The only histidine of the phosphocarrier protein HPr from Burkholderiaceae sits on a strand, where both its ring and its backbone can form hydrogen bonds. It belongs to a site of mixed aliphatic, polar and charged residues, which is the target here for a nanobody.

The HPr sequence is MAQALIEIGPKWGRYDTARAGEALAGAAGRFQSDIVVVANGRHANAKDAMSVVALRAKCGTRMQILSSGPDEDDALDSLASLLTQR

The starting nanobody is QVQLVETGGGLVQAGGSLRLSCAASGNISRFLAVGWYRQAPGKQRELVAAIISRGITIYADSVQGRFTISRDNAKNAVYLQMNSLTPEDTAVYFCNAAPRQPRYSSSGGEYWGQGTQVTVSS

Computed backbone of the complex, before any changes:
């Protein structure tokens, strides 16, 4: 299992919530590992765009990413990089 | 289809304990996450605790060290042991399950119980 605590960067402030959810879910869906994100008192399957939208995460939100599976480190690195982009 | 039914709520004095149970009609070991949320009057529903994937547990900061989530896959049940309760823990507690495969549903594919009331008196 791999995990990180990150702060969402300003690039995500430019997406509307539906587009942000689809982007995260699309990126997460490329990995075999289970991926959960936690923010704003909610958890979400990172591969489920609607669950991700329900987090209401935005630039500056602190988010925990938990990845478990055969590609867990690659998944964690990829999603953390995506979510923290400037 | 999965149905979730919560039991074990009730009235308890501050400092007391309660154990909540959530019975599932489906195989809970195949969900990405199972857990508990709570909602106090006038507040948003918030995550309390969850078991993710292969048994990883997460807790809200406000309950860390006081609450313990567990599951029994043979009984298809999830439990929340709540110790050292305070009036701020008063809420309706909801069982929640998230499937691994995203689905096209209005709720994002998650399953929810109807809730069980927990009231902590001073």
């Amino acid at each position: 299992m791999a995990q990180a605590l990150i702060e969402i960067g300003p690039k995500w402030g430019r997406y509307d919530t539906a587009r942000a959810g689809e982007a995260l879910a699309g990126a997460a869906g490329r990995f075999q590992s289970d991926i959960v994100v936690v923010a704003n008192g909610r958890h979400a399957n990172a591969k489920d765009a609607m669950s991700v939208v329900a987090l209401r995460a935005k630039c500056g939100t602190r988010m925990q990413i938990l990845s478990s599976g055969p590609d867990e480190d690659d998944a964690l690195d990829s999603l953390a990089s995506l979510l923290t982009q400037r | 289809q999965v149905q979730l039914v919560e039991t074990g709520g009730g009235l308890v004095q501050a400092g007391g304990s309660l154990r909540l149970s959530c019975a599932a009609s489906g195989n809970i070991s195949r969900f990405l996450a199972v857990g508990w949320y709570r909602q106090a009057p006038g507040k948003q529903r918030e995550l309390v605790a969850a078991i993710i994937s292969r048994g990883i547990t997460i807790y809200a900061d406000s309950v860390q060290g006081r609450f313990t989530i567990s599951r029994d896959n043979a009984k298809n049940a999830v439990y929340l042991q709540m110790n050292s309760l305070t009036p701020e823990d008063t809420a309706v507690y909801f069982c929640n399950a998230a499937p691994r495969q995203p689905r096209y549903s209005s709720s994002g594919g998650e399953y929810w119980g109807q809730g069980t009331q927990v009231t902590v008196s001073s």

Residues are numbered sequentially along each chain, not by an antibody scheme. All structures are computed, and the effects on binding are estimates that no experiment has checked.

At the start, the nanobody's framework residues Y37 and L47 hydrogen bond to HPr's H43 and G41, respectively. L32 in CDR1 rests on the target's D34, V36 and N45, while R100 in CDR3 forms a salt bridge with the same D34. Each mutant is built on the best design so far, called the baseline.

Swapping T to A at position 57 in CDR2 and Y to G at position 104 in CDR3 gives a mutant that ranks better. Neither original residue has a steady partner, and only G104 comes to graze HPr, at M50, so the contacts do not explain the gain. Both swaps enter the baseline.

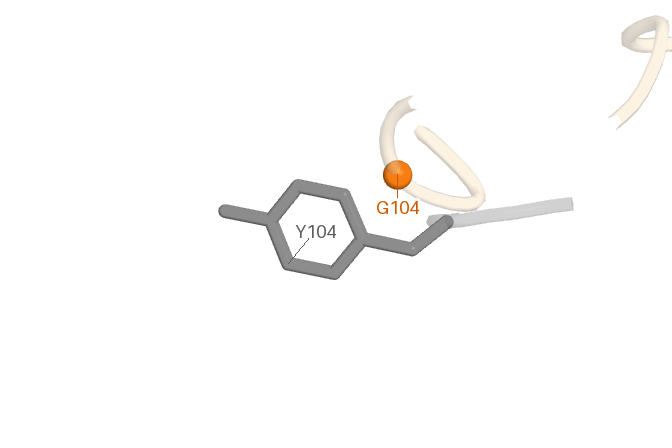
Y to G at position 104 is shown with the old residue gray and the new orange; target residues, otherwise blue, are too distant to appear. The close-ups each come from a single predicted structure, whose polar contacts are dashed; only those that persist from model to model count as bonds in the text.

R to N at position 54 with A to E at position 98 is predicted to be advantageous. In CDR2, N54 lies against HPr's S68 and hydrogen bonds to it, where arginine had no lasting contact. In CDR3, A98 only brushed the target's H43, whereas E98 bonds to its N45 backbone and S51. The new bonds plausibly outweigh repulsion from HPr's nearby D48, though neither swap can be credited alone. Both are kept.

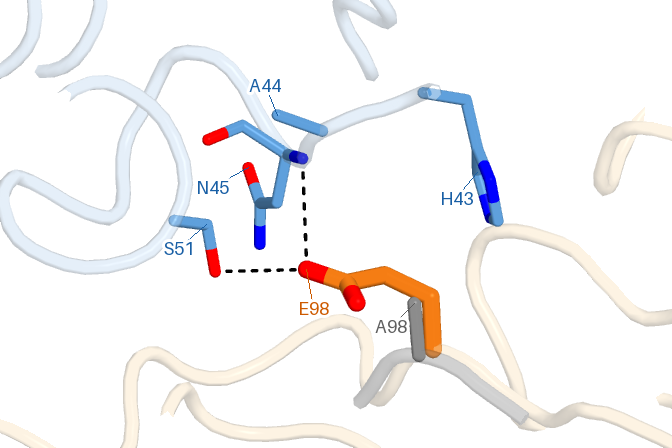
A to E at position 98 appears beside HPr's H43, A44, N45 and S51.

The mutant carrying L to R at position 32 and I to W at position 52 ranks far worse. In the baseline, both aliphatic side chains cover HPr's V36, and I52 in CDR2 also reaches its L66. The mutant cannot be placed reliably, perhaps because this nonpolar patch accommodates the added charge or bulk poorly.

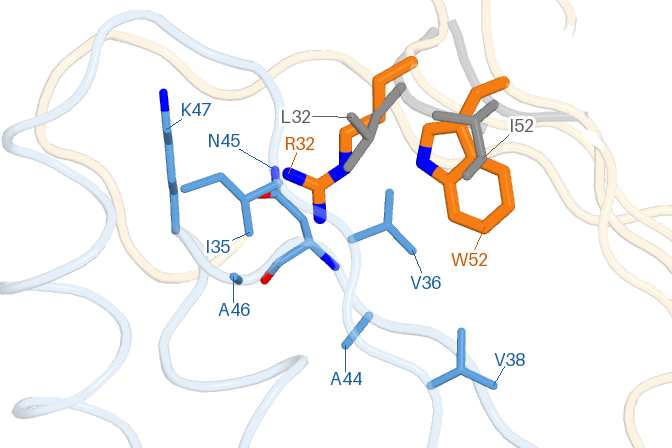
L to R at position 32 and I to W at position 52 are overlaid on the baseline pose near HPr's V36, V38 and N45.

Within CDR3, R to S at position 100 and R to G at position 103 are predicted to diminish binding greatly. S100 keeps the backbone bond to HPr's N45 but loses the packing and salt bridge with its D34. G103 gains a backbone bond to the target's D48, which arginine only skimmed. The missing charge pair is the likelier cause.

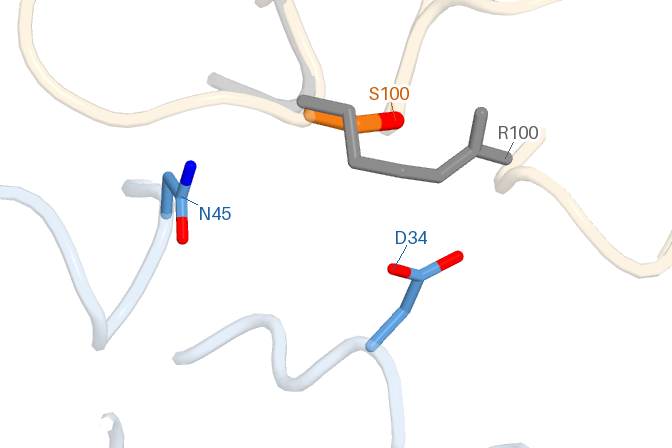
R to S at position 100 is shown with HPr's D34 and N45.

Combining N to E at position 54 with R to Y at position 100 ranks far worse. E54 still bonds to HPr's S68 but no longer packs against it. Y100 leans on the target's D34 without the salt bridge or the backbone bond to N45, suggesting that size cannot replace positive charge.

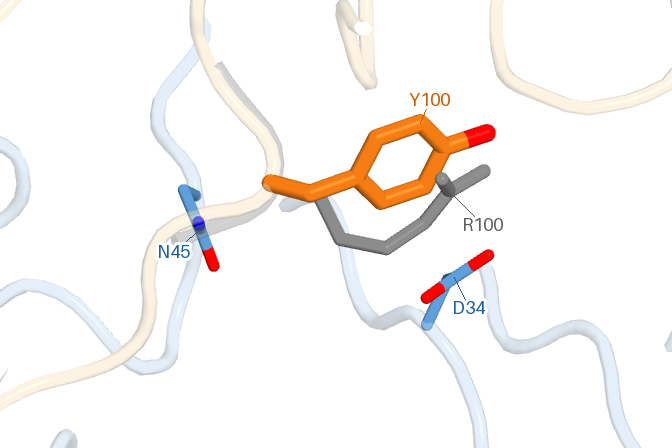
HPr's D34 and N45 accompany the swap of R to Y at position 100.

L to F at position 32 with P to V at position 102 is predicted to be damaging. F32 keeps leucine's partners, but V102 in CDR3 gives up proline's contacts with HPr's K47 and D48. The target's N45 also loses its packing with the nanobody's E98 and its bond to P99, so the loop may have shifted.

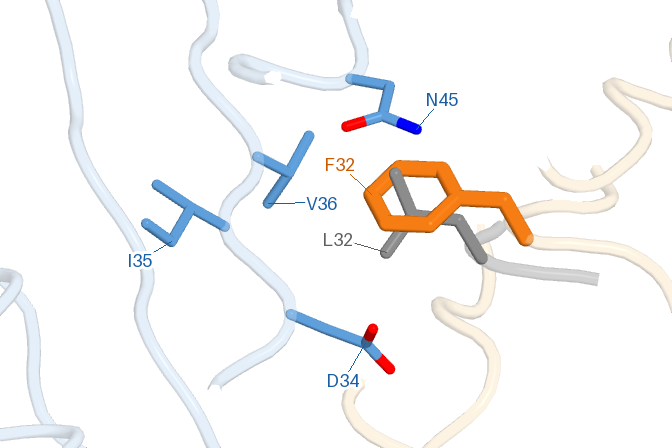
L to F at position 32 is drawn among HPr's D34, I35, V36 and N45.

With N to L at position 96 and E to V at position 98, the nanobody ranks worse. Position 96 in CDR3 hardly meets HPr's H43 either way. V98 rests on that histidine but cannot make glutamate's bonds to the target's N45 and S51, and the nanobody's E110 loses a salt bridge to HPr's R42. Nonpolar contact seems a poor exchange here.

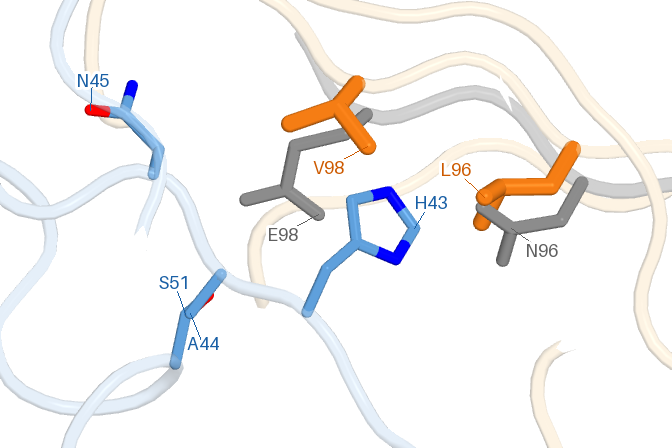
E to V at position 98 and N to L at position 96 appear with HPr's H43, N45 and S51.

In CDR2, N to I at position 54 and I to Y at position 58 are predicted to be tolerated, ranking about level with the baseline. I54 lets go of HPr's S68, and position 58 moves from the target's L66 to V38. Added packing by the nanobody's L47 and S53 may offset the hydrogen bonds lost here and in CDR3. Neither swap is kept.

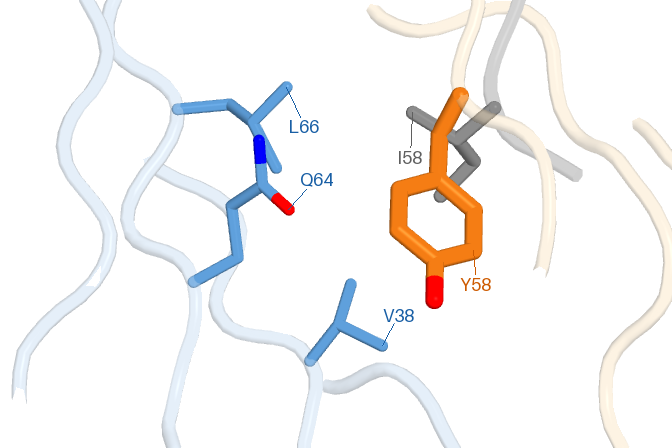
I to Y at position 58 is shown near HPr's V38, Q64 and L66.

N to T at position 54 with R to P at position 100 is predicted to be severely damaging. T54 touches HPr's S68 without the former hydrogen bond, while P100 retains none of arginine's contacts. The neighboring P99 also loses its bond to the target's N45, so proline may distort the loop as well as remove the salt bridge.

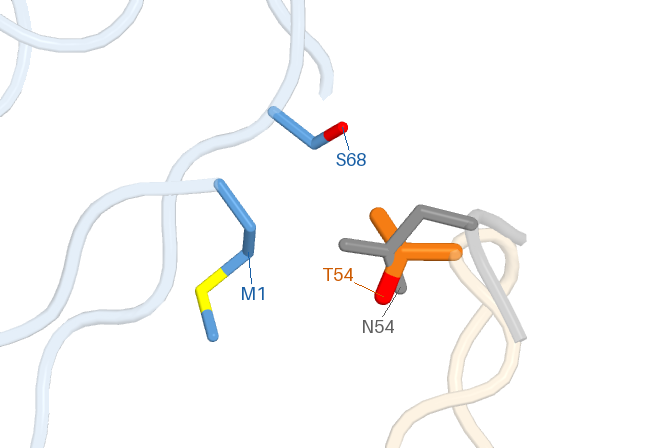
N to T at position 54 is drawn with HPr's M1 and S68.

Swapping E to N at position 98 and E to Q at position 110 leaves the ranking essentially unchanged, and the baseline stands. N98 trades glutamate's bonds for one to HPr's H43. Q110 in CDR3 loses the salt bridge to the target's R42 and only grazes its H43 and S51. That bridge appears dispensable, and polarity may matter more than charge at position 98.

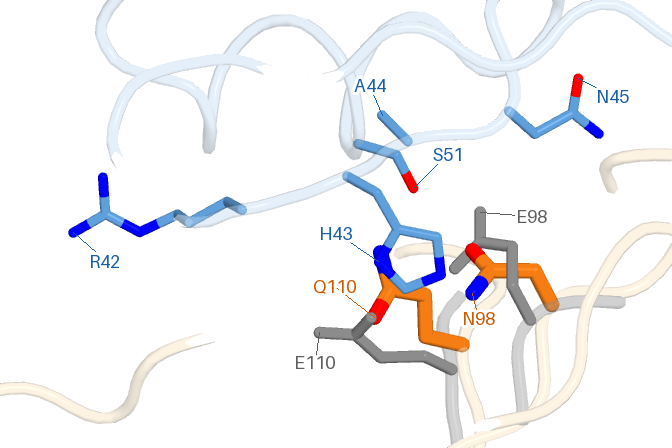
E to N at position 98 and E to Q at position 110 appear with HPr's R42, H43, N45 and S51.

I to N at position 56 and P to N at position 99 are together predicted to boost binding. Each asparagine keeps its predecessor's contact: N56 in CDR2 lies on HPr's M1, and N99 makes a backbone bond to the target's N45. The nanobody's R103 newly settles on HPr's M50, possibly because removing proline lets CDR3 adjust, although the swaps are not tested separately. Both join the baseline.

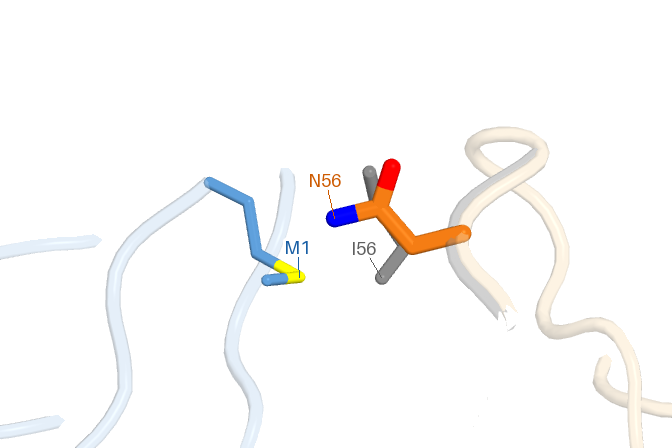
I to N at position 56 is shown beside HPr's M1.

A mutant with I to L at position 52 and I to M at position 58 ranks worse. L52 keeps HPr's L66 but leaves its V36, while M58 moves from L66 to the target's V38 and H43. The paired isoleucines may simply fit this patch more closely.

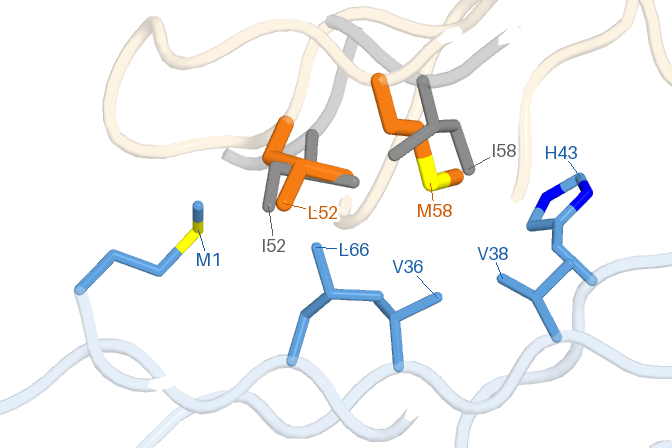
I to M at position 58 and I to L at position 52 are drawn with HPr's V36, V38, H43 and L66.

Pairing I to L at position 52 with S to Y at position 105 is predicted to be neutral, and the baseline is retained. L52 again leaves HPr's V36, and position 105 in CDR3 has no stable contact before or after. This suggests that the preceding loss involves M58, alone or together with L52.

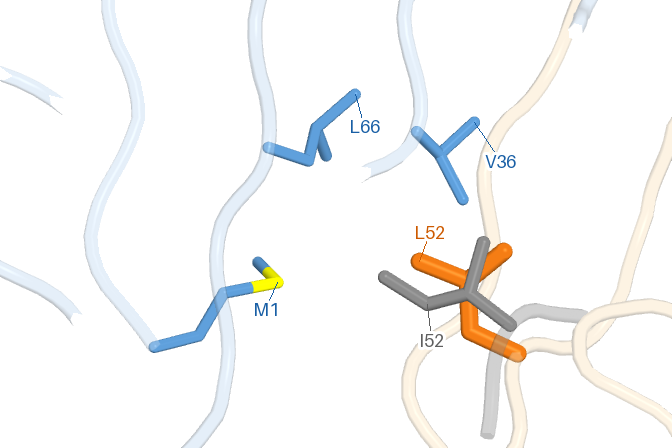
I to L at position 52 appears near HPr's M1, V36 and L66.

L to H at position 32 with N to Q at position 96 ranks far worse. No dependable pose emerges, so the new contacts are unknown. Since N96 scarcely meets the target, the likelier problem is a polar ring replacing leucine over HPr's V36.

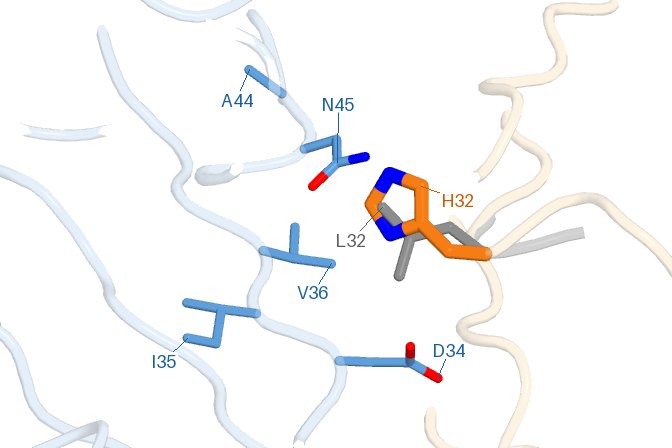
L to H at position 32 is shown among HPr's D34, V36 and N45.

Together, L to F at position 32 and I to L at position 52 are predicted to diminish binding sharply. F32 keeps the same partners, and L52 now holds HPr's V36 but loses its L66. The nanobody's N54 loses packing on the target's S68, and its E98 and N99 lose contacts with HPr's N45, as though the larger ring displaces the surrounding loops.

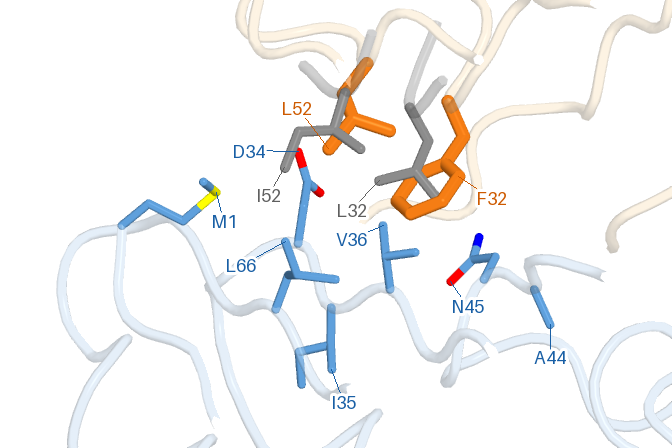
L to F at position 32 and I to L at position 52 appear with HPr's D34, V36, N45 and L66.

When L to F at position 32 accompanies R to D at position 100, the mutant ranks far worse and has no trustworthy pose. In the baseline both positions touch HPr's D34, so aspartate would replace attraction with repulsion, perhaps compounded by crowding from the ring.

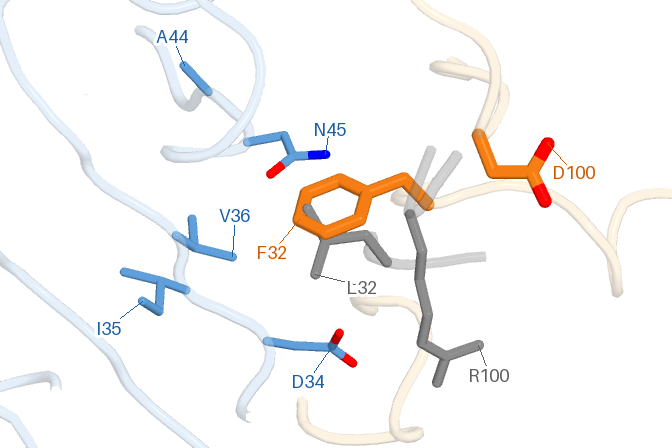
L to F at position 32 and R to D at position 100 are drawn near HPr's D34, V36 and N45.

L to F at position 32 with P to S at position 102 is predicted to be highly damaging. F32 loses contact with HPr's D34. S102 replaces proline's packing on the target's D48 with hydrogen bonds, but the nanobody's N99 loses its bond to HPr's N45, and its R103 loses contacts with HPr's D48 and M50. The new bonds apparently cannot compensate for a rearranged loop.

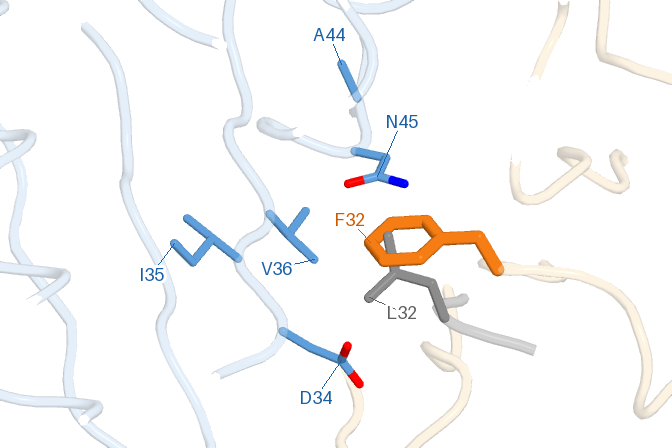
L to F at position 32 is shown with HPr's D34, I35, V36, A44 and N45.

The best design ranks far better than the start and has a confidently predicted interface. It carries R to N at position 54, I to N at 56, T to A at 57, A to E at 98, P to N at 99 and Y to G at 104.

Its sequence is QVQLVETGGGLVQAGGSLRLSCAASGNISRFLAVGWYRQAPGKQRELVAAIISNGNAIYADSVQGRFTISRDNAKNAVYLQMNSLTPEDTAVYFCNAENRQPRGSSSGGEYWGQGTQVTVSS

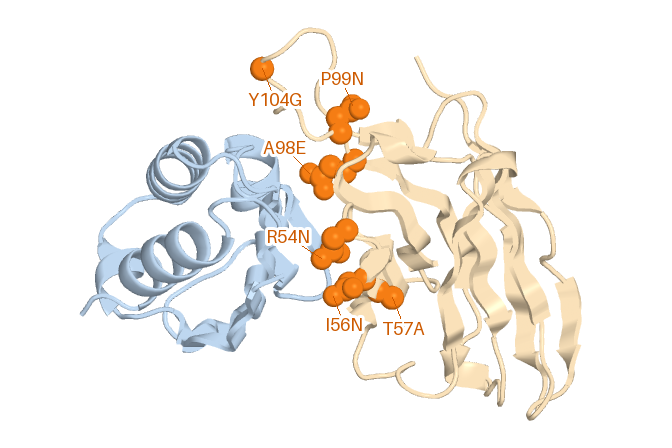
The whole complex shows HPr in pale blue and the nanobody in pale orange, with side chains that differ from the start as orange spheres.

Against HPr, the predictions favor a binder with arginine at position 100 to pair with the target's D34, and leucine at 32 to fit over its D34, V36 and N45. Every mutant replacing either ranks worse, though each also carries a second swap. The framework's Y37 and L47, never varied, hold HPr's H43 and G41. Around this core, the models prefer an aliphatic residue at 52 and isoleucine or tyrosine at 58 for the target's V36, V38 and L66 patch, along with a hydrogen-bonding side chain at 98. They also favor a CDR3 whose backbone meets HPr's N45 and whose P102 and R103 lie against its D48. The swaps to avoid are rings or charge at 32, loss of the positive charge at 100 and, less certainly, a nonpolar residue at 98 or removal of the proline at 102.